# A nanobody against a bacterial endonuclease domain-containing protein

The target was an endonuclease domain-containing protein from Alphaproteobacteria: MYEFAKAMRNDPTDAEYRLWYHLSNRQLLNHKFRRQHPIPPYIVDFCCIEKKIIIELDGGQHAEDGHAIYDKKRDEFLKNAGYDVIRFWNQEVMKNIDSVIETILYKLEHKY

The starting nanobody, numbered sequentially along its chain, was: QVQLVESGGGPVEAGGSLRLSCAASGRNVLNRTMAWFRQAPGKEREFLSVLSWITGSTSIADSVKGRFTMSRDPAKITVYLQMNGLKPEDTAVYYCAASQYVGLFGLDRPEQYDDWGQGTQVTVSS

All structures and effects on binding described here were computed, not measured.

## The edges of the interface and CDR3

The first design put isoleucine in place of Val29, arginine in place of Ser57 and lysine in place of Arg109, and it ranked higher than the starting nanobody. None of the old residues had touched the target steadily, and neither did Ile29 or Lys109. Arg57, however, formed a salt bridge with target Glu102, while binder Arg27 gained one with target Glu76. A long, positive side chain reaching an acid plausibly helped, although the swaps were not tested separately. This design became the parent sequence, the basis for further swaps.

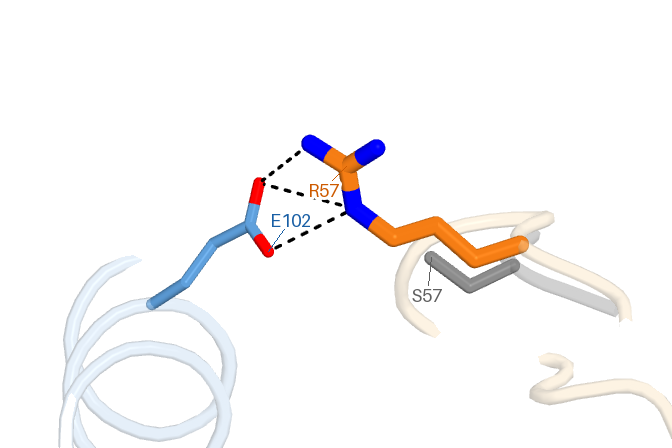
Arginine (orange) in place of Ser57 (gray), with target Glu102 (blue). In every panel, a dashed line is a polar contact in that particular model; some don't hold up in repeat predictions, and the text doesn't count them.

With histidine in place of Gly103 and glutamine in place of Phe105, the next design ranked far lower than the parent sequence and was dropped. Phe105 had rested against target Gln91, Glu92, Lys95 and Asn96, whereas glutamine only hydrogen-bonded to Asn96. Histidine pressed against target Trp89 and Glu92, where glycine had hardly met the surface. Either the lost ring or the added bulk could have been responsible.

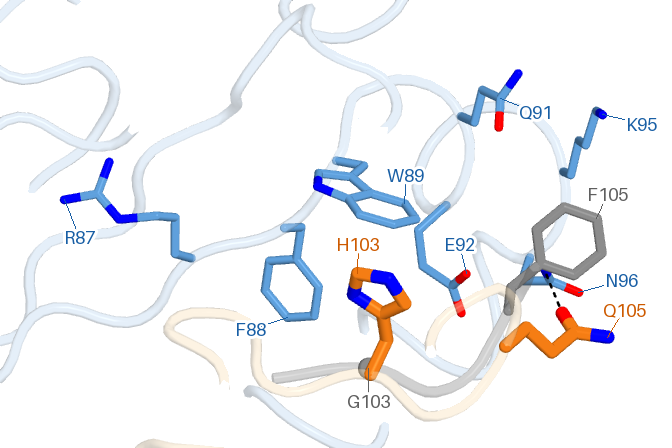
Histidine in place of Gly103 and glutamine in place of Phe105, with target Trp89, Glu92, Lys95 and Asn96.

Phenylalanine in place of Thr55 and tyrosine in place of Gln100 made a much poorer predicted binder, and neither was kept. Gln100 had hydrogen-bonded to target Asp58 and Arg87; tyrosine still touched Arg87 but bonded to target Asp75 instead. Phe55 traded threonine's contact with target Tyr106 for one with Thr103, which binder Ile54 no longer touched. The larger rings may have disturbed an existing fit.

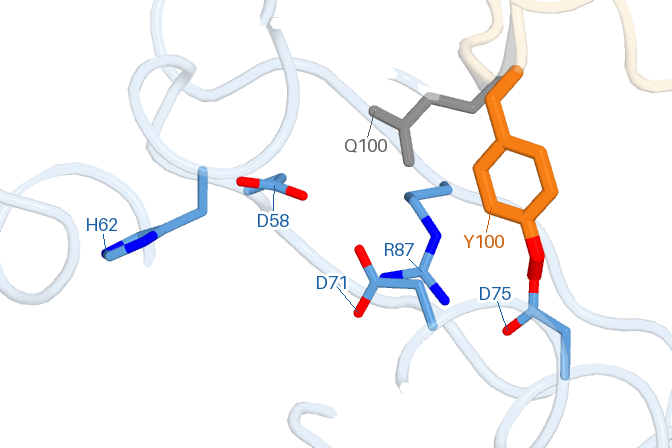
Tyrosine in place of Gln100, with target Asp58, Asp75 and Arg87.

## The target's strands and neighbouring helices

A design carrying valine in place of Ile54, glutamine in place of Thr55 and valine in place of Tyr101 ranked far lower and was discarded. In the parent sequence, Ile54 and Thr55 lay along the target helix bearing Glu102, Thr103, Tyr106 and Lys107. Tyr101 hydrogen-bonded to target Asp58 and nestled against Arg87, Phe88 and Trp89. The altered nanobody could not be placed reliably on the target, so its new contacts were unknown.

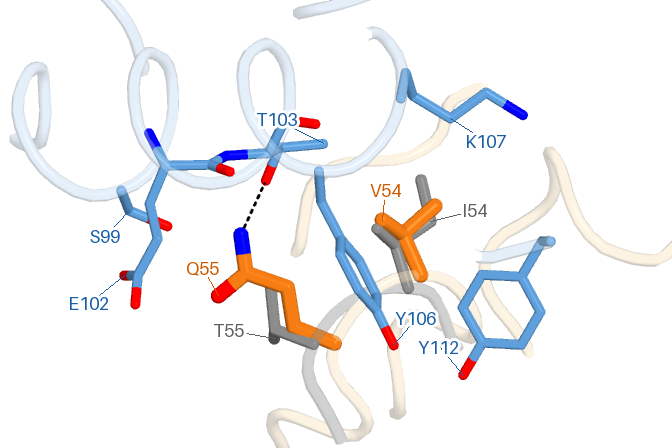
Valine in place of Ile54 and glutamine in place of Thr55, with target Glu102, Thr103, Tyr106 and Lys107.

Tryptophan in place of Asn31, together with methionine in place of Thr55, ranked far below the parent sequence, which stood. Asn31 had hydrogen-bonded to target Asp84, Lys107 and the backbone of Val85, and Thr55 had touched target Glu102 and Tyr106. A small amide can both donate and accept hydrogen bonds, a role bulky tryptophan probably could not fill. No dependable model of the complex emerged to check this.

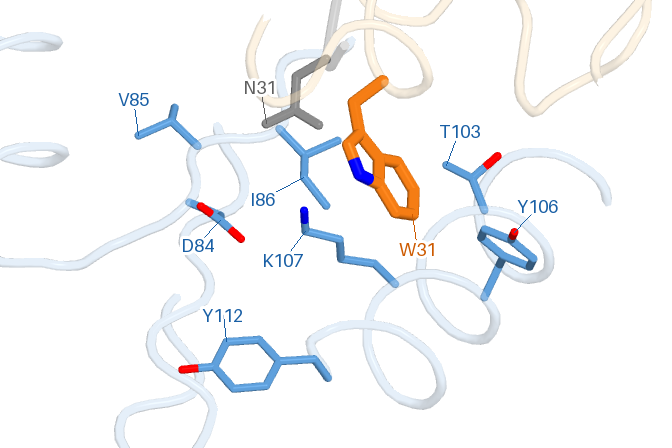
Tryptophan in place of Asn31, with target Asp84, Val85, Ile86 and Lys107.

Next came asparagine in place of Gln100 and tryptophan in place of Phe105, giving a poorer predicted binder that was not kept. Asparagine, one carbon shorter than glutamine, lost the hydrogen bonds to target Asp58 and Arg87. Trp105 still lay against target Gln91, Glu92 and Lys95 and also reached Trp89, but binder Arg27 lost its salt bridge. Whatever the larger ring offered apparently did not offset the losses.

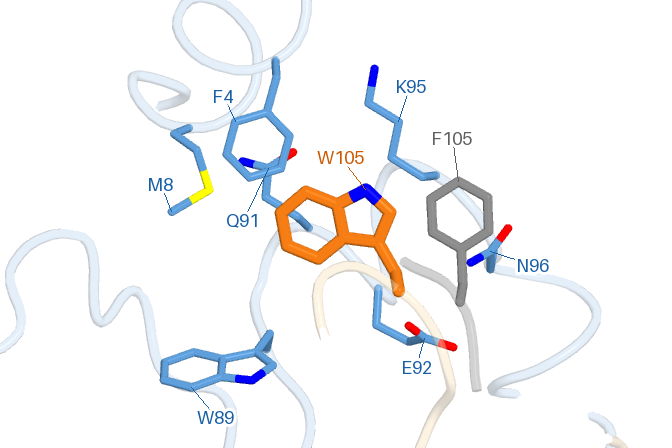
Tryptophan in place of Phe105, with target Trp89, Gln91, Glu92 and Lys95.

Aspartate in place of Leu30 and isoleucine in place of Ser52 produced a better predicted binder. Leucine had only grazed target Tyr112, whereas aspartate formed a salt bridge with target Lys107. Ile52 brushed target Glu92, Ser99 and Thr103, where serine had made no lasting contact. The charge pair was a plausible contributor, but the whole nanobody also shifted, bringing binder Leu107 against target Trp89. Both swaps entered the parent sequence.

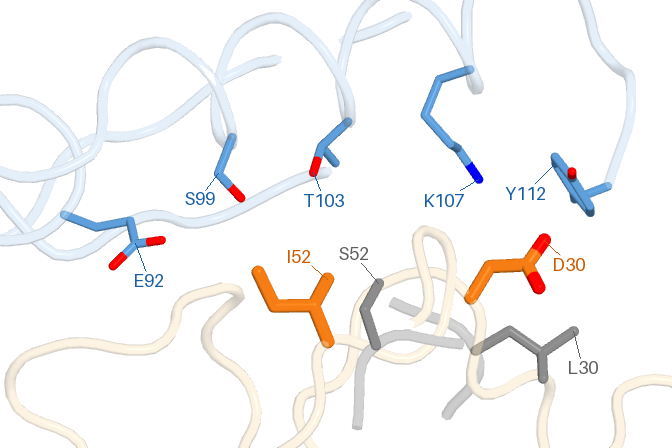
Aspartate in place of Leu30 and isoleucine in place of Ser52, with target Ser99, Thr103, Lys107 and Tyr112.

The design with phenylalanine in place of Ile54, lysine in place of Arg57 and glutamate in place of Tyr101 ranked far lower and was set aside. Glu101 put a negative charge beside target Asp58, probably turning a hydrogen-bond partner into a source of repulsion. Phe54 kept only target Tyr106 among isoleucine's partners. Lys57, though still positive, did not keep the salt bridge to target Glu102, and binder Asp30 lost its own.

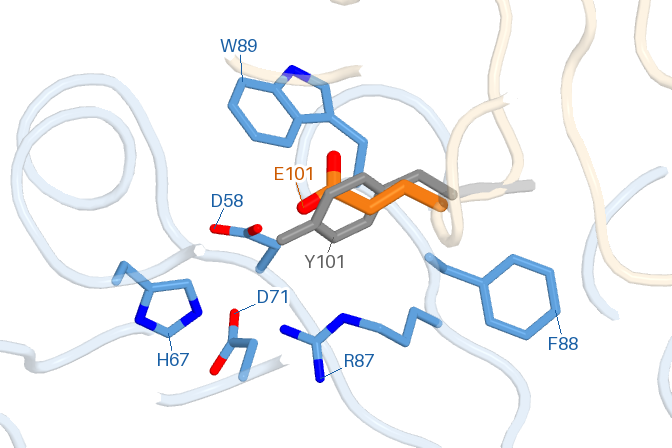
Glutamate in place of Tyr101, with target Asp58, Arg87 and Trp89.

## Around target Lys107

With tyrosine in place of Arg27 and leucine in place of Ile54, the design ranked about level with the parent sequence, which was retained. Tyr27 gave up the salt bridge to target Glu76 and found no steady partner, suggesting that this bridge mattered little. Leu54 lost target Thr103 but stayed against Tyr106 and Lys107, much as expected of a similarly sized hydrophobic side chain.

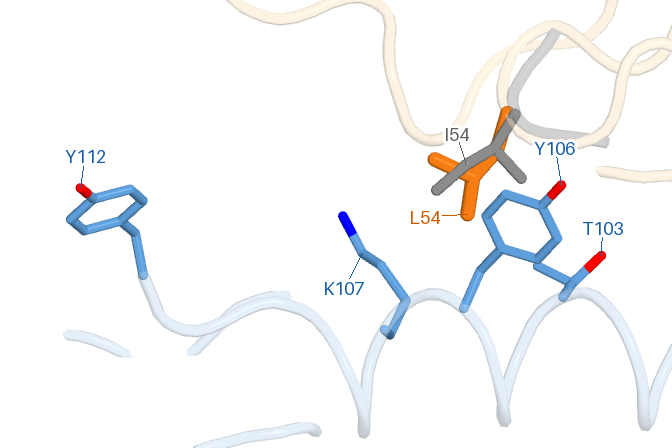
Leucine in place of Ile54, with target Thr103, Tyr106 and Lys107.

Aspartate in place of Asn31 and alanine in place of Glu111 ranked lower and were not carried forward. Asp31 formed a salt bridge with target Lys107, but binder Asp30 lost its bridge to the same lysine. The new acid also sat close to target Asp84, to which asparagine had hydrogen-bonded, so repulsion was a likely cost. Glu111 had only skimmed target His62, and alanine made no steady contact.

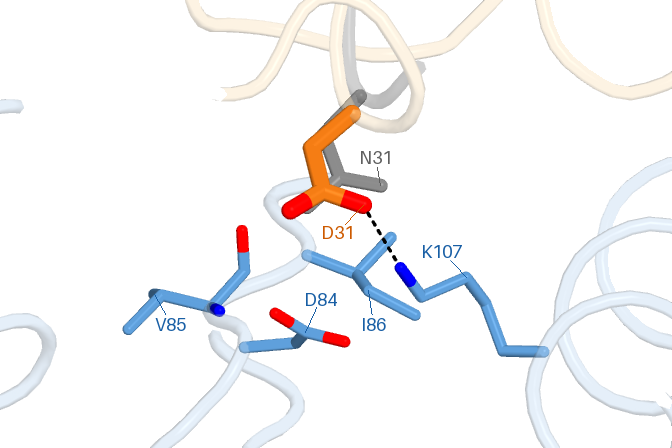
Aspartate in place of Asn31, with target Asp84, Val85 and Lys107.

Serine in place of Asp30 and glutamine in place of Leu107 left the ranking essentially unchanged, and the parent sequence stayed. Serine hydrogen-bonded to target Lys107 where aspartate had made a salt bridge, so a neutral polar partner seemed sufficient. Gln107 lost leucine's contact with target Trp89 at no evident net cost.

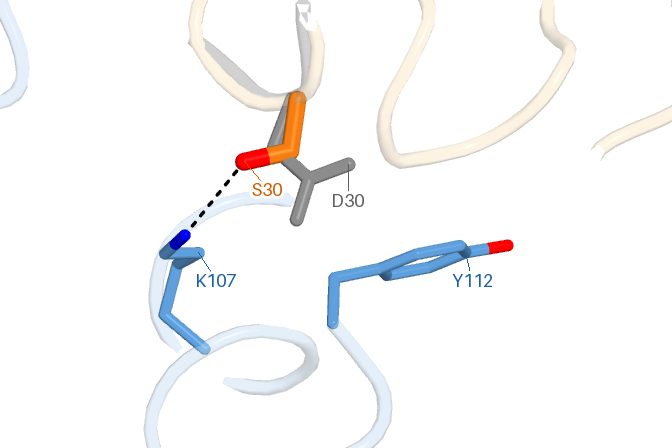
Serine in place of Asp30, with target Lys107 and Tyr112.

## The aromatic residues of CDR3 and the CDR2 face

Tyrosine in place of Asp30, lysine in place of Tyr101 and glycine in place of Phe105 gave a far poorer predicted binder, which was dropped. Lys101 made a salt bridge with target Asp58 but lost the ring's contacts with Arg87 and Phe88. Gly105 kept a backbone hydrogen bond to target Glu92, with no side chain to cover Lys95 and Asn96. Tyr30 lay against target Tyr112 instead of pairing with Lys107. The new charge pair apparently could not repay these combined losses.

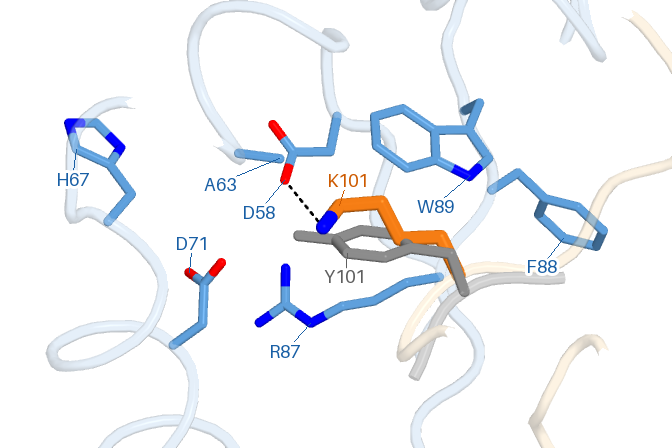
Lysine in place of Tyr101, with target Asp58, Arg87, Phe88 and Trp89.

Another design combined leucine in place of Ile54, serine in place of Thr55 and alanine in place of Leu104; it ranked lower and was not adopted. Leu54 kept isoleucine's partners, and Ala104 kept the backbone hydrogen bond to target Glu92. Ser55, lacking threonine's methyl group, lost contact with target Glu102 and Thr103. Since Leu54 had been tolerated earlier, suspicion fell on the other two swaps, though neither was isolated.

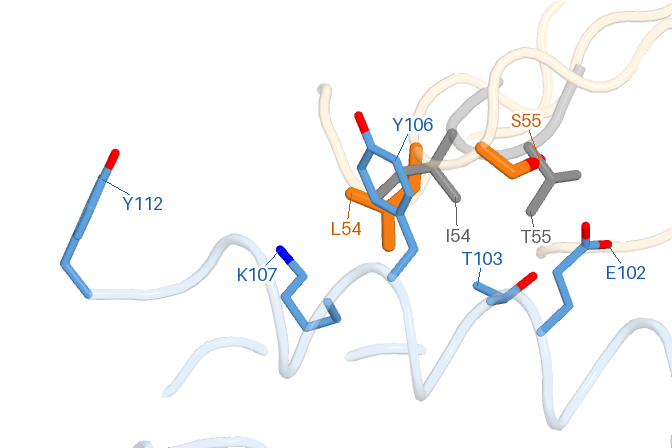
Leucine in place of Ile54 and serine in place of Thr55, with target Glu102, Thr103 and Tyr106.

Glutamate in place of Thr55 and histidine in place of Tyr101 yielded a poorer predicted binder, leaving the parent sequence unchanged. Histidine, also a polar aromatic, reproduced tyrosine's contacts, including the hydrogen bond to target Asp58. Glu55 hydrogen-bonded to target Thr103 but no longer rested on Glu102, and binder Phe105 slipped from target Lys95 and Asn96 to Gln91. The contacts did not single out a cause.

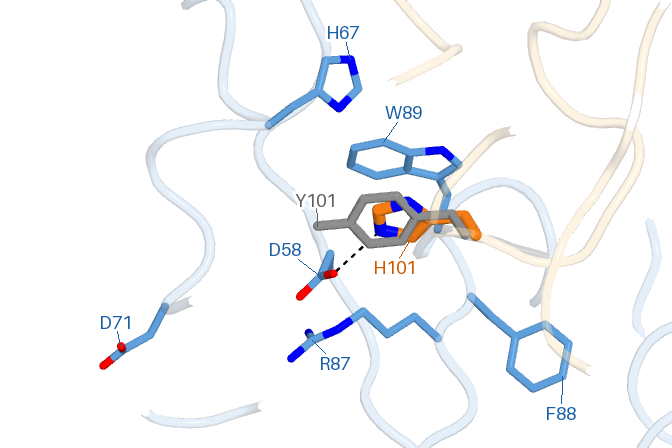
Histidine in place of Tyr101, with target Asp58, Arg87, Phe88 and Trp89.

With serine in place of Thr33 and methionine in place of Leu107, the design ranked higher and became the parent sequence. Neither residue at position 33 touched the target steadily, and methionine met target Trp89 more lightly than leucine had. The contacts therefore did not explain the gain.

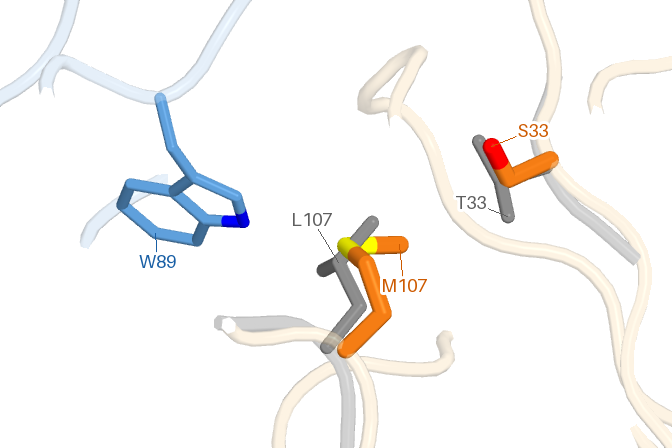
Serine in place of Thr33 and methionine in place of Leu107, with target Trp89.

Leucine in place of Asp30, serine in place of Ile52 and serine in place of Arg57 restored three starting residues, and the design ranked far lower. None of them held a steady contact, and the salt bridges to target Lys107 and Glu102 disappeared. Added contacts from binder Thr55 and Val102 apparently did not compensate. This supported the value of Asp30, Ile52 and Arg57 as a group, and all three stayed.

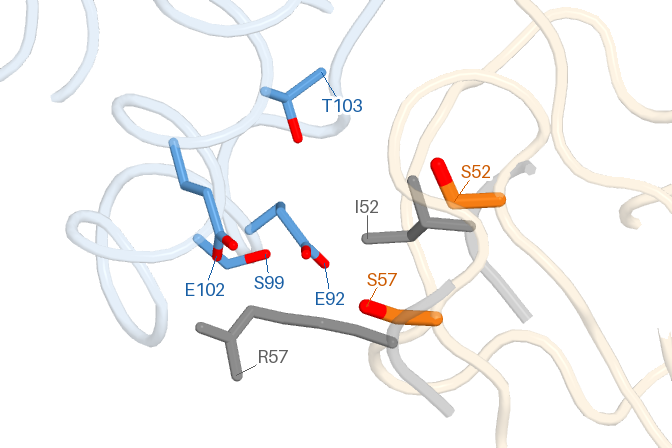
Serine in place of both Ile52 and Arg57, with target Glu92, Ser99, Glu102 and Thr103.

## The whole interface

The best design carried Ile29, Asp30, Ser33, Ile52, Arg57, Met107 and Lys109. It ranked far higher than the starting nanobody, and its interface was modelled with confidence.

Its sequence was: QVQLVESGGGPVEAGGSLRLSCAASGRNIDNRSMAWFRQAPGKEREFLSVLIWITGRTSIADSVKGRFTMSRDPAKITVYLQMNGLKPEDTAVYYCAASQYVGLFGMDKPEQYDDWGQGTQVTVSS

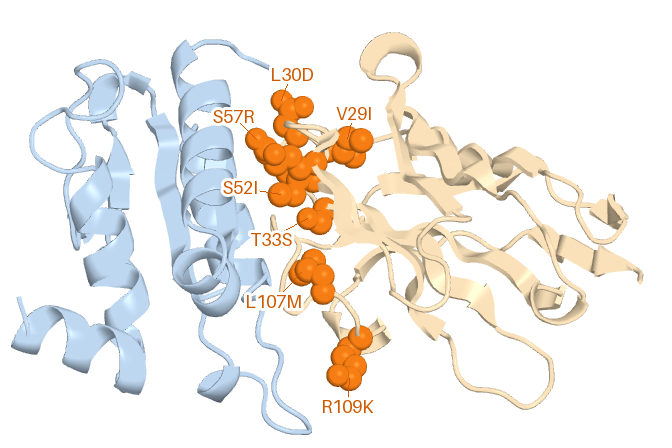
The final complex, with the target in pale blue, the binder in pale orange and side chains that differ from the start as orange spheres.

At the target's strands, the predictions favored keeping the nanobody's original contacts. Binder position 31 suited a small, neutral amide bonding to target Asp84, Val85 and the nearby Lys107. Position 101 suited tyrosine, which hydrogen-bonded to target Asp58 while covering Arg87, Phe88 and Trp89, and neighbouring Val102 paired its backbone with that of Arg87. Further along CDR3, the backbones of Leu104 and Phe105 bonded to target Glu92, with the phenyl ring over Lys95 and Asn96.

Along the target helix from Glu102 to Lys107, the predictions favored arginine at binder position 57 facing Glu102, and aspartate or serine at 30 facing Lys107. Between them, they favored isoleucine or leucine at 54 and threonine at 55.

They disfavored designs that set an acid beside target Asp58 or Asp84, put bulk at binder positions 31 or 103, or replaced Thr55, Gln100, Tyr101 or Phe105. Because every swap came with others, these preferences remained inferences, best supported where different designs agreed.